# A nanobody against an archaeal Roadblock/LAMTOR2 protein

A surface that mixes hydrophobic side chains with charges of both signs poses an awkward problem: a binder must cover the greasy parts without stranding polar groups away from water. The target here, an archaeal Roadblock/LAMTOR2 domain-containing protein, offered such a site across strands, helices and a loop.

Target sequence: MIEAALRTLTSTEEVQTVHFLEKDGFVIYAHGEEPVEEATTNMTRWQTLIETAEEKAMITLVMEHGYVILHPVGTRMLVVKCNRMANLGAIRTAIREVHWPA

Starting nanobody sequence: EVQLVESGGGLVQPGGSLRLSCAASGFTFSSYIMSWVRQAPGKGLEWIGRIYSDGSTGYNPSLKSLVTISRDNSKNTLYLQMNSLRAEDTATYYCAKILVGFEGGLPILIFDYWGQGTTVTVSS

Predicted structure:
Amino acid sequence: MIEAALRTLTSTEEVQTVHFLEKDGFVIYAHGEEPVEEATTNMTRWQTLIETAEEKAMITLVMEHGYVILHPVGTRMLVVKCNRMANLGAIRTAIREVHWPA
Amino acid sequence: EVQLVESGGGLVQPGGSLRLSCAASGFTFSSYIMSWVRQAPGKGLEWIGRIYSDGSTGYNPSLKSLVTISRDNSKNTLYLQMNSLRAEDTATYYCAKILVGFEGGLPILIFDYWGQGTTVTVSS
């Protein structure tokens, strides 16, 4: 149950969206308010950022109005957007501690 | 204060070439990995590539044949050479500073400062 596995993230006030994506950009799970148009296409571009890191690293983008955290999970990707008030260390730890269902 | 200022964008015809610059200040430019990233209108960020302090590079495989990243550490300037431009290369182009870290046994990459971007429009 993906929703239960992500509850720590989705229950965090500073977290705006959580997306879990297939390699081809299909949205497996989505949480938060998101514009419907082209969200899948934008998520495909996040995949190129992870694939080119050469290591299976968690990537944090520090943006003017918040943070975007990208985490590879096998061939899948977790994308977490949060506001600038977020505790990034706590969010990264919550991401690492997710128990992924089969 | 860290500042990154992109320049060199503009209107270019398909098949054309363009060189973008990123002027850096407020940090020791020669010590950091730098990156180019772009965002087409209404799309997410797309990584173009990175350049290490020693000048070695890594590129997005789908863009590798079209772009060359270089740096001049004596001028605190990062460059992006783009060739054979297509309409799909229309985007705002950003330079970014990368901080490499390690948390809980996991390597992390942090794109911690971004420029305001320079806009490239490829139109026939």

Structures and outcomes were computed, not measured, with each effect judged by comparing predicted interfaces. Each trial mutated the running best, initially the starting nanobody. Target residues are always labelled as such; all others belong to the nanobody, whose binding loops are CDR1, CDR2 and CDR3. Numbering is sequential along each chain and follows no antibody scheme.

## Trial 1: E103D, G104I, P107D, I110E

These mutations made CDR3 more acidic and replaced its glycine 104 with isoleucine. The starting design had no reliable placement on the target, so the old contacts were unknown. The variant came out behind in the prediction. Its placement was also uncertain, leaving no structural explanation.

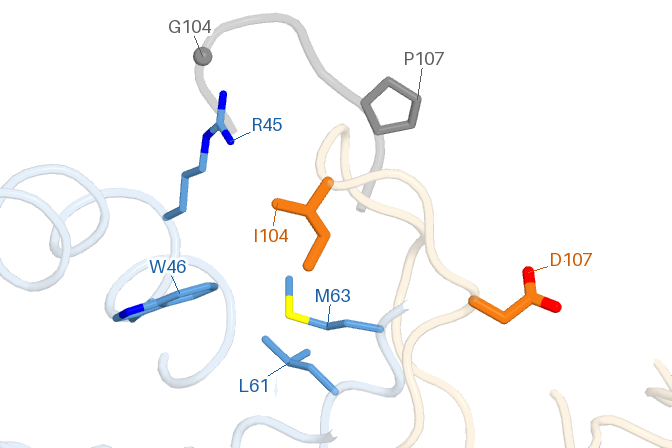
P107D and G104I near target R45, W46, L61 and M63, with the old binder laid onto the new pose, old side chains gray, new ones orange and target residues blue. Throughout, dashed lines are the polar contacts of just the one model drawn; the text follows the consensus of the predictions, so the two can differ.

## Trial 2: R50W, E103M, P107K, I108W

Two tryptophans, a methionine and a lysine replaced CDR2 and CDR3 residues with no established partners. By the model, this variant was less likely to bind. It found no convincing orientation either, and the starting design stayed.

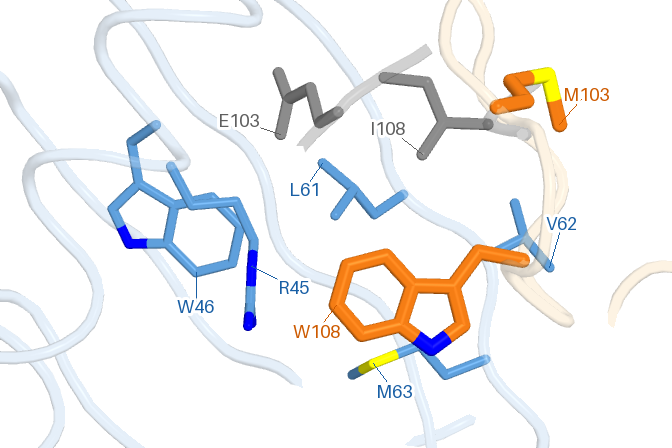
I108W and E103M near target R45, W46, L61, V62 and M63, with the old binder laid onto the new pose.

## Trial 3: Y52R

Arginine replaced a CDR2 tyrosine whose contacts could not be assigned. Predicted affinity rose sharply, making this the running best. The complex now had a defined arrangement, with a salt bridge from R52 to target E54. A long, positive side chain reaching the acidic loop probably helped fix the nanobody in place.

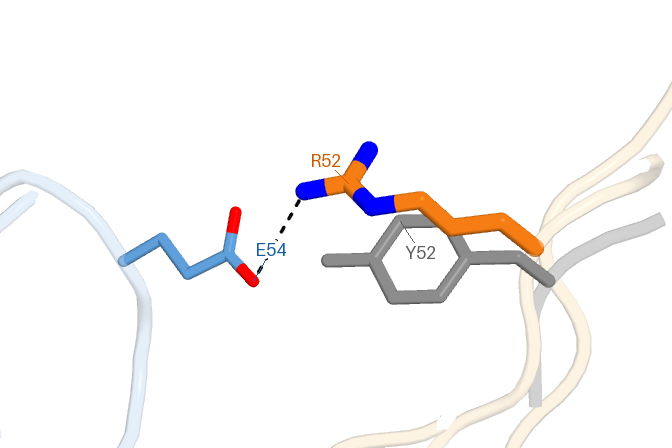
Y52R beside target E54.

## Trial 4: F29I, L109Y, I110V, F111I

F29, in CDR1, had no consistent partner. In CDR3, L109 rested against target A57 and I59, I110 against target T60, and F111 against target I59 and L61. The backbones of L109 and F111 also hydrogen-bonded to target M58, T60 and V62, much as neighboring β-strands pair.

The modelled interaction got much weaker. Backbone pairing survived and Y109 hydrogen-bonded to target E55, but position 109 lost target A57 and position 111 lost target I59. Poorer packing may have contributed, though no single mutation could be blamed.

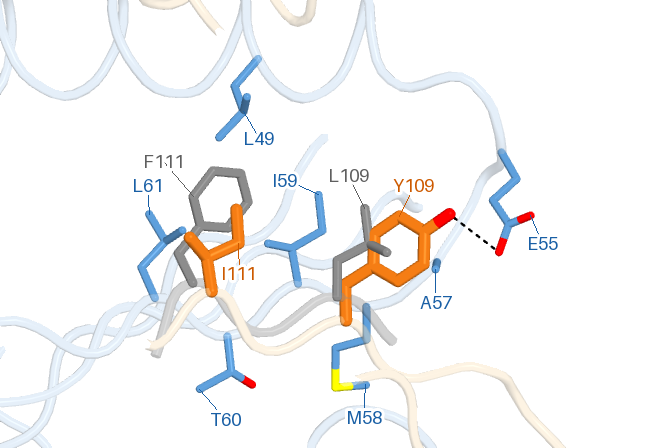
L109Y and F111I with target E55 and A57 through L61.

## Trial 5: L109Y, I110V

This pair changed only the residues lying against target A57, I59 and T60. It came out ahead in the prediction and was carried forward. Y109 touched target A57 and kept the backbone bonds, V110 stayed on target T60, and framework N60 gained target T48. Trial 4's loss therefore depended on adding F29I, F111I or both to this pair.

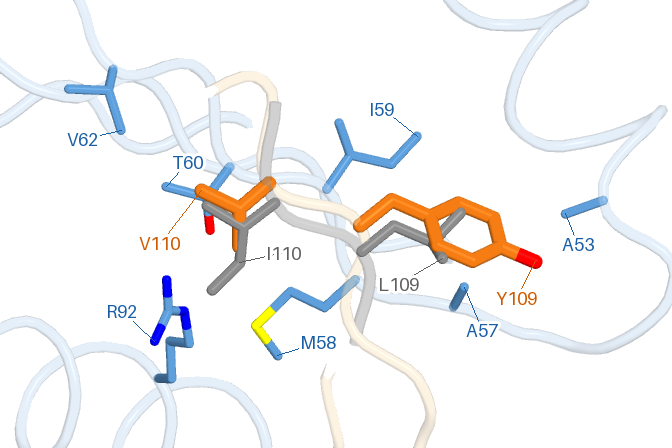
L109Y and I110V with target A57, M58, I59 and T60.

## Trial 6: Y59I, L106T, Y109K, D112Y

Y59 in CDR2 and D112 in CDR3 only grazed target T52 and V62, respectively, while L106 leaned on target R96 and Y109 on target A57. The combination was predicted to be severely damaging. The nanobody no longer had a dependable placement, so contacts could not reveal the cause.

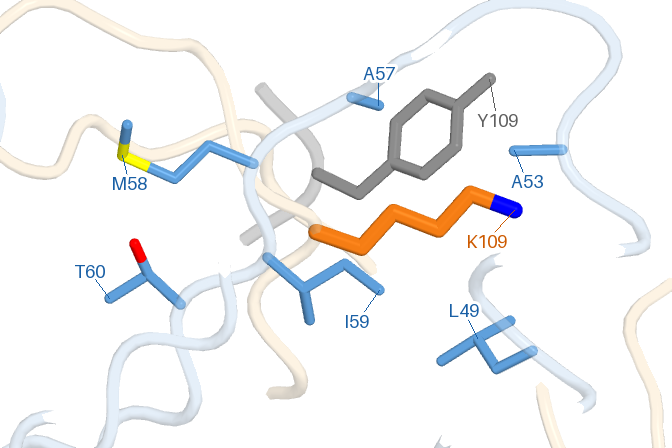
Y109K near target A53, A57 and I59, with the variant laid onto the earlier design's pose.

## Trial 7: V110I

V110, lying against target T60, grew by one carbon. Predicted affinity fell. I110 still met target T60, but N60 lost target T48 and P107 lost its packing against target E55. In this background, the extra bulk may have nudged other parts of the interface apart.

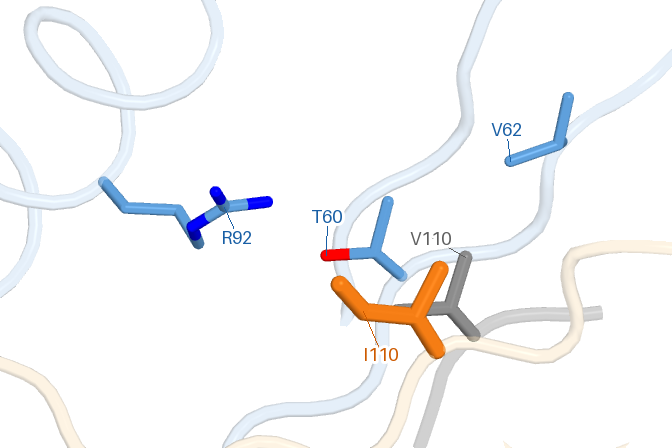
V110I with target T60, V62 and R92.

## Trial 8: D54S, I108V, V110I, F111I

The nanobody's D54, in CDR2, had no regular partner. I108 touched target R92, V110 target T60, and F111 the hydrophobic group of target W46, L49, I59 and L61. By the model, binding became far less likely.

V108 and I110 kept their partners, but I111 packed only against target L61. Framework contacts also rearranged, with N60 and P61 leaving target T48 and T52. Changing several neighboring side chains together probably altered how the nanobody sat.

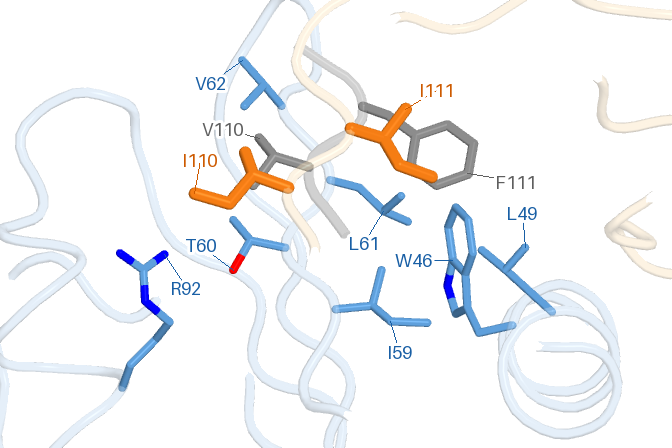
F111I and V110I with target W46, L49, I59, T60 and L61.

## Trial 9: D112Y

D112, which just brushed target V62, became tyrosine. The variant came out far behind in the prediction. The ring did settle against target V62, but framework P61 and W114 lost their packing on target T52 and L61, respectively. Bulk here apparently gained a local contact at the expense of the wider fit, which may also have mattered in trial 6.

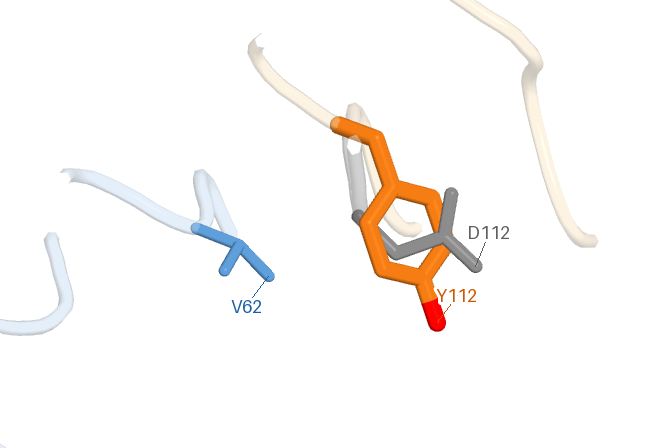
D112Y beside target V62.

## Trial 10: F102Y, L106W, Y109E, V110I

Among these CDR3 residues, F102 had no lasting contact, while L106, Y109 and V110 touched target R96, A57 and T60, respectively. The modelled interaction got stronger, and all four mutations entered the running best.

Y102 hydrogen-bonded to target E55, and the broad ring of W106 spanned target H71 and R96. E109 met target A53 and hydrogen-bonded to the backbone of target E54, despite that residue's like charge. Nearby, I33 and R52 now pressed against target E54, and R50 bonded to the backbone of target T52. A closer polar fit around the loop plausibly outweighed losses such as I108 leaving target R92. V110I, unfavorable alone in trial 7, may simply have been a passenger.

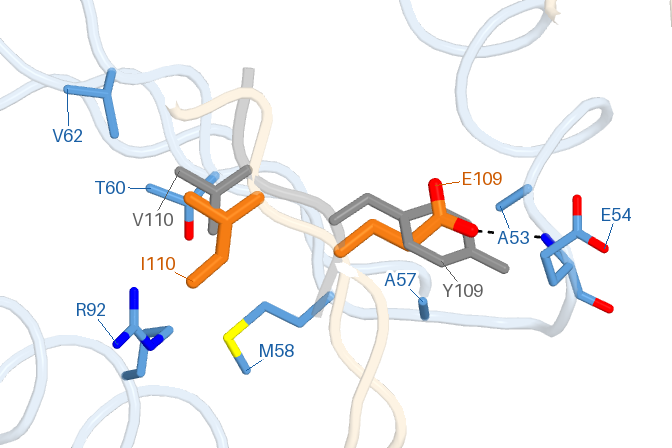
Y109E and V110I with target A53, E54, A57, M58 and T60.

## Trial 11: I108V, E109Y, I110V, F111I

I108 skimmed target A57 and M58, E109 engaged target A53 and E54, I110 lay on target T60, and F111 covered target L49, I59 and L61. Predicted affinity fell steeply.

The nanobody shifted. V108 reached target R92 and Y109 bonded to target E55, but I111 packed only against target L61, and the contacts recently gained by I33, R50 and R52 disappeared. The new contacts seemingly could not make up for that disruption.

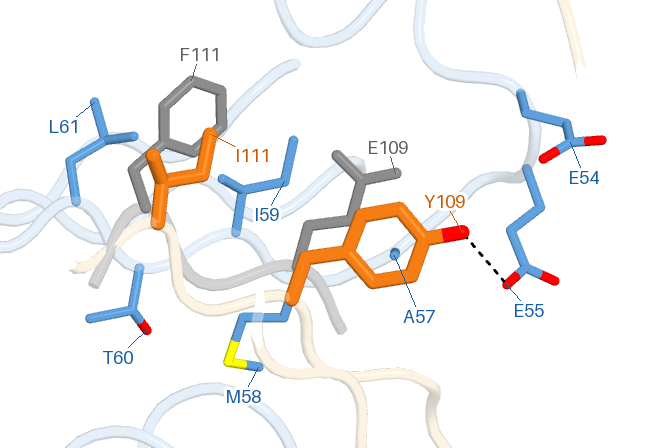
E109Y and F111I with target E54, E55, I59 and L61.

## Trial 12: I33T

I33, in CDR1, rested against target E54. Replacing it with the smaller, polar threonine was predicted to be damaging. T33 made no persistent contact, and R50 lost both its salt bridge to target E54 and its bond to the backbone of target T52. Isoleucine probably buttressed this polar network.

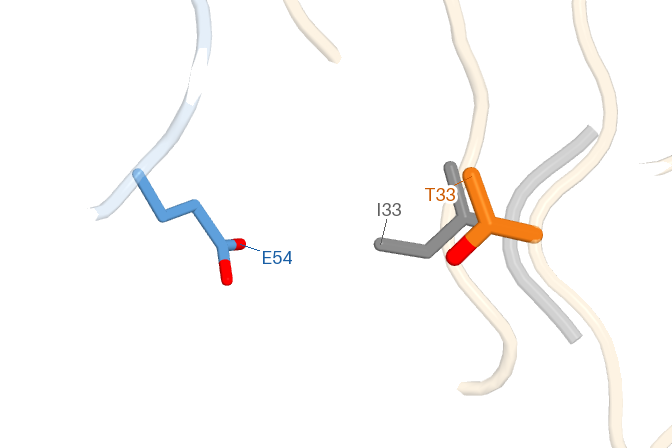
I33T beside target E54.

## Trial 13: F111I

Isoleucine replaced the ring lying across target L49, I59 and L61. The mutation was predicted to be tolerated, with essentially no change, and the running best kept F111.

I111 retained target L49, L61 and the backbone bonds, while E109 picked up target I59. An aromatic ring thus seemed dispensable in this background, and the large losses in trials 4, 8 and 11 could not simply be charged to F111I.

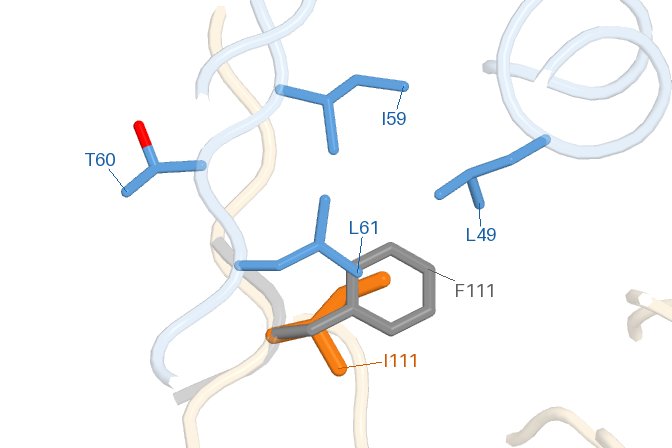
F111I with target L49, I59, T60 and L61.

## Trial 14: E109F

Phenylalanine replaced the glutamate that touched target A53 and bonded to the backbone of target E54. The modelled interaction weakened greatly. F109 lay against target A57 and preserved strand pairing, but the bond to the loop vanished, and I33, R50 and R52 each lost a contact. Relieving charge repulsion was apparently worth less than holding that network together.

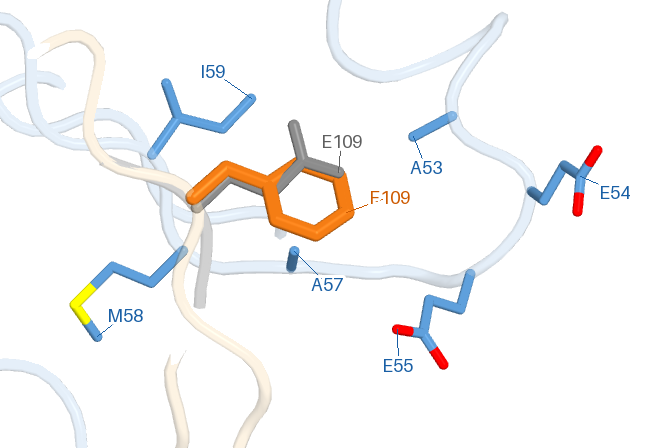
E109F with target A53, E54, A57 and M58.

## Trial 15: E109A

The same glutamate, beside target A53 and E54, was trimmed to a methyl group. This variant was less likely to bind, by the model. A109 kept only the backbone pairing, I33 lost target E54, and R50 lost its bond to target T52. Since alanine added no bulk, the result suggested that the glutamate side chain itself contributed.

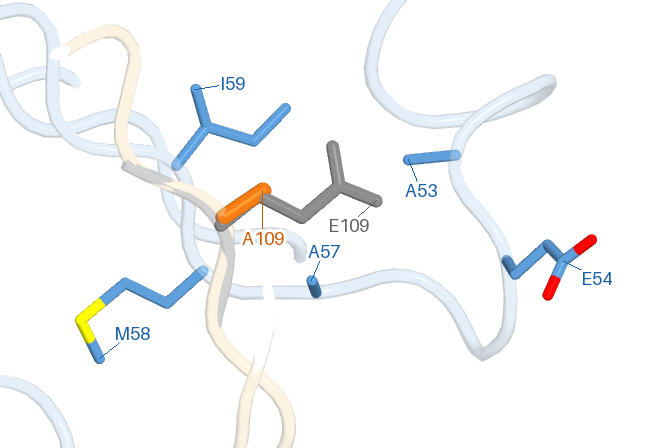
E109A with target A53, E54, A57 and M58.

## Trial 16: I33Y, R50K

I33 touched target E54, while R50 formed a salt bridge with that glutamate, lay against target A53 and bonded to the backbone of target T52. The pair came out behind in the prediction.

Y33 gained a hydrogen bond to target E54, but K50 scarcely reached the old partners. Lysine kept the charge but may have lacked arginine's reach and hydrogen-bonding geometry, although crowding by the tyrosine could not be excluded.

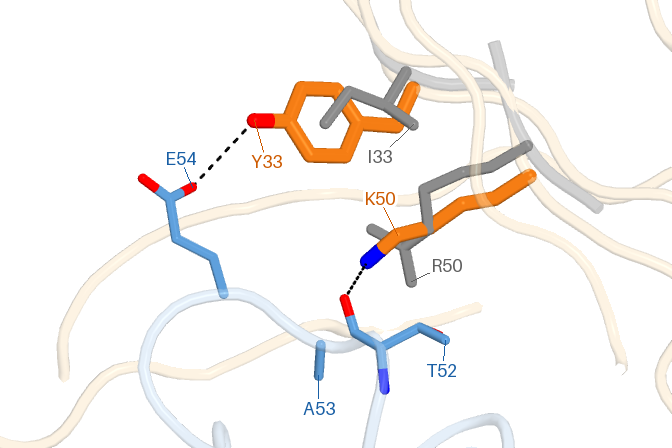
R50K and I33Y with target T52, A53 and E54.

## Trial 17: Y59F, E103S, I110T, F111A

Y59 lightly touched target T52, E103 formed salt bridges with target R92 and R96, and I110 and F111 lay along the target strand. Predicted affinity dropped by a wide margin.

The nanobody moved, bringing T110 onto target L49 and L61. F59 and S103 had no stable partners, and A111 kept only its backbone bond to target T60. Losing charge pairing and hydrophobic cover together was a likely cause, but their shares could not be separated.

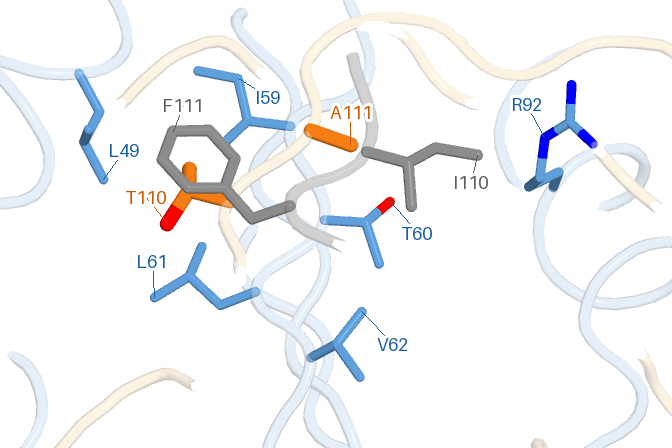
F111A and I110T with target L49, I59, T60, L61 and V62.

## Trial 18: E109Y

Tyrosine returned in place of the glutamate contacting target A53 and E54. The modelled interaction got weaker. Y109 rested on target A57, and I33, R50 and R52 lost the same contacts as with phenylalanine, despite gains in the framework. Although part of a favorable pair in trial 5, tyrosine seemed less able than glutamate to organize the contacts around the target loop.

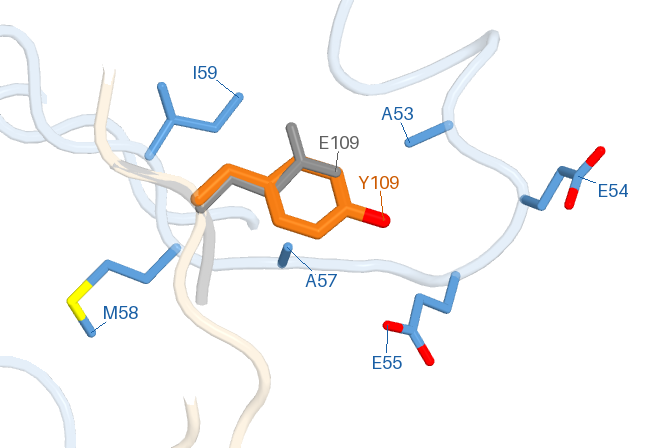
E109Y with target A53, E54, E55 and A57.

## The best design overall

The design from trial 10 finished on top, differing from the start by Y52R, F102Y, L106W and L109E. Its interface was confidently predicted, and by the model it was far more likely to bind than the starting nanobody.

Final sequence: EVQLVESGGGLVQPGGSLRLSCAASGFTFSSYIMSWVRQAPGKGLEWIGRIRSDGSTGYNPSLKSLVTISRDNSKNTLYLQMNSLRAEDTATYYCAKILVGYEGGWPIEIFDYWGQGTTVTVSS

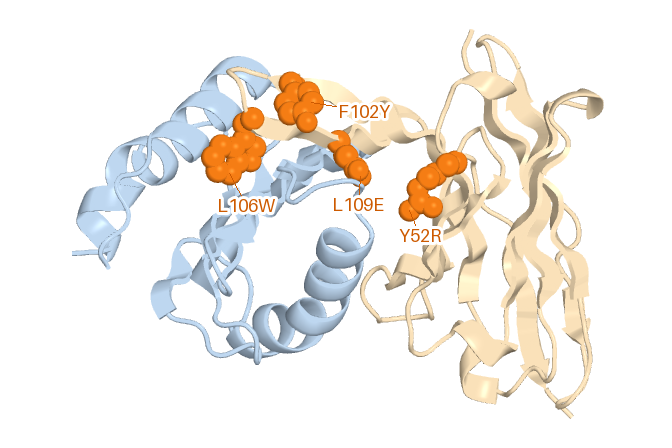
The whole final complex, with the target pale blue, the binder pale orange and side chains that differ from the start as orange spheres.

## What this target wants from a binder

The predictions favored a CDR3 whose backbone at positions 109 and 111 paired with target M58, T60 and V62, with a substantial hydrophobic side chain at 111 over target L49 and L61. Phenylalanine and isoleucine served about equally in the final background. Position 110 held a branched hydrophobic residue, with valine ahead in the only isolated comparison. Framework L45, W47 and W114 extended the hydrophobic cover.

Around target E54, the predictions favored arginine at 52, the clearest single gain, supported by R50, isoleucine at 33 and glutamate at 109. The best design also placed a hydrogen-bonding Y102 at target E55, a broad W106 against target H71 and R96, and an acidic E103 beside target R92 and R96, though none of these was tested alone.

They disfavored aromatic residues or alanine in place of E109, threonine at 33, tyrosine at 112, and combined mutations that thinned the packing along the strand. Several unfavorable variants gained a local contact while losing others, so the model's preferences were best explained by the fit of the whole interface.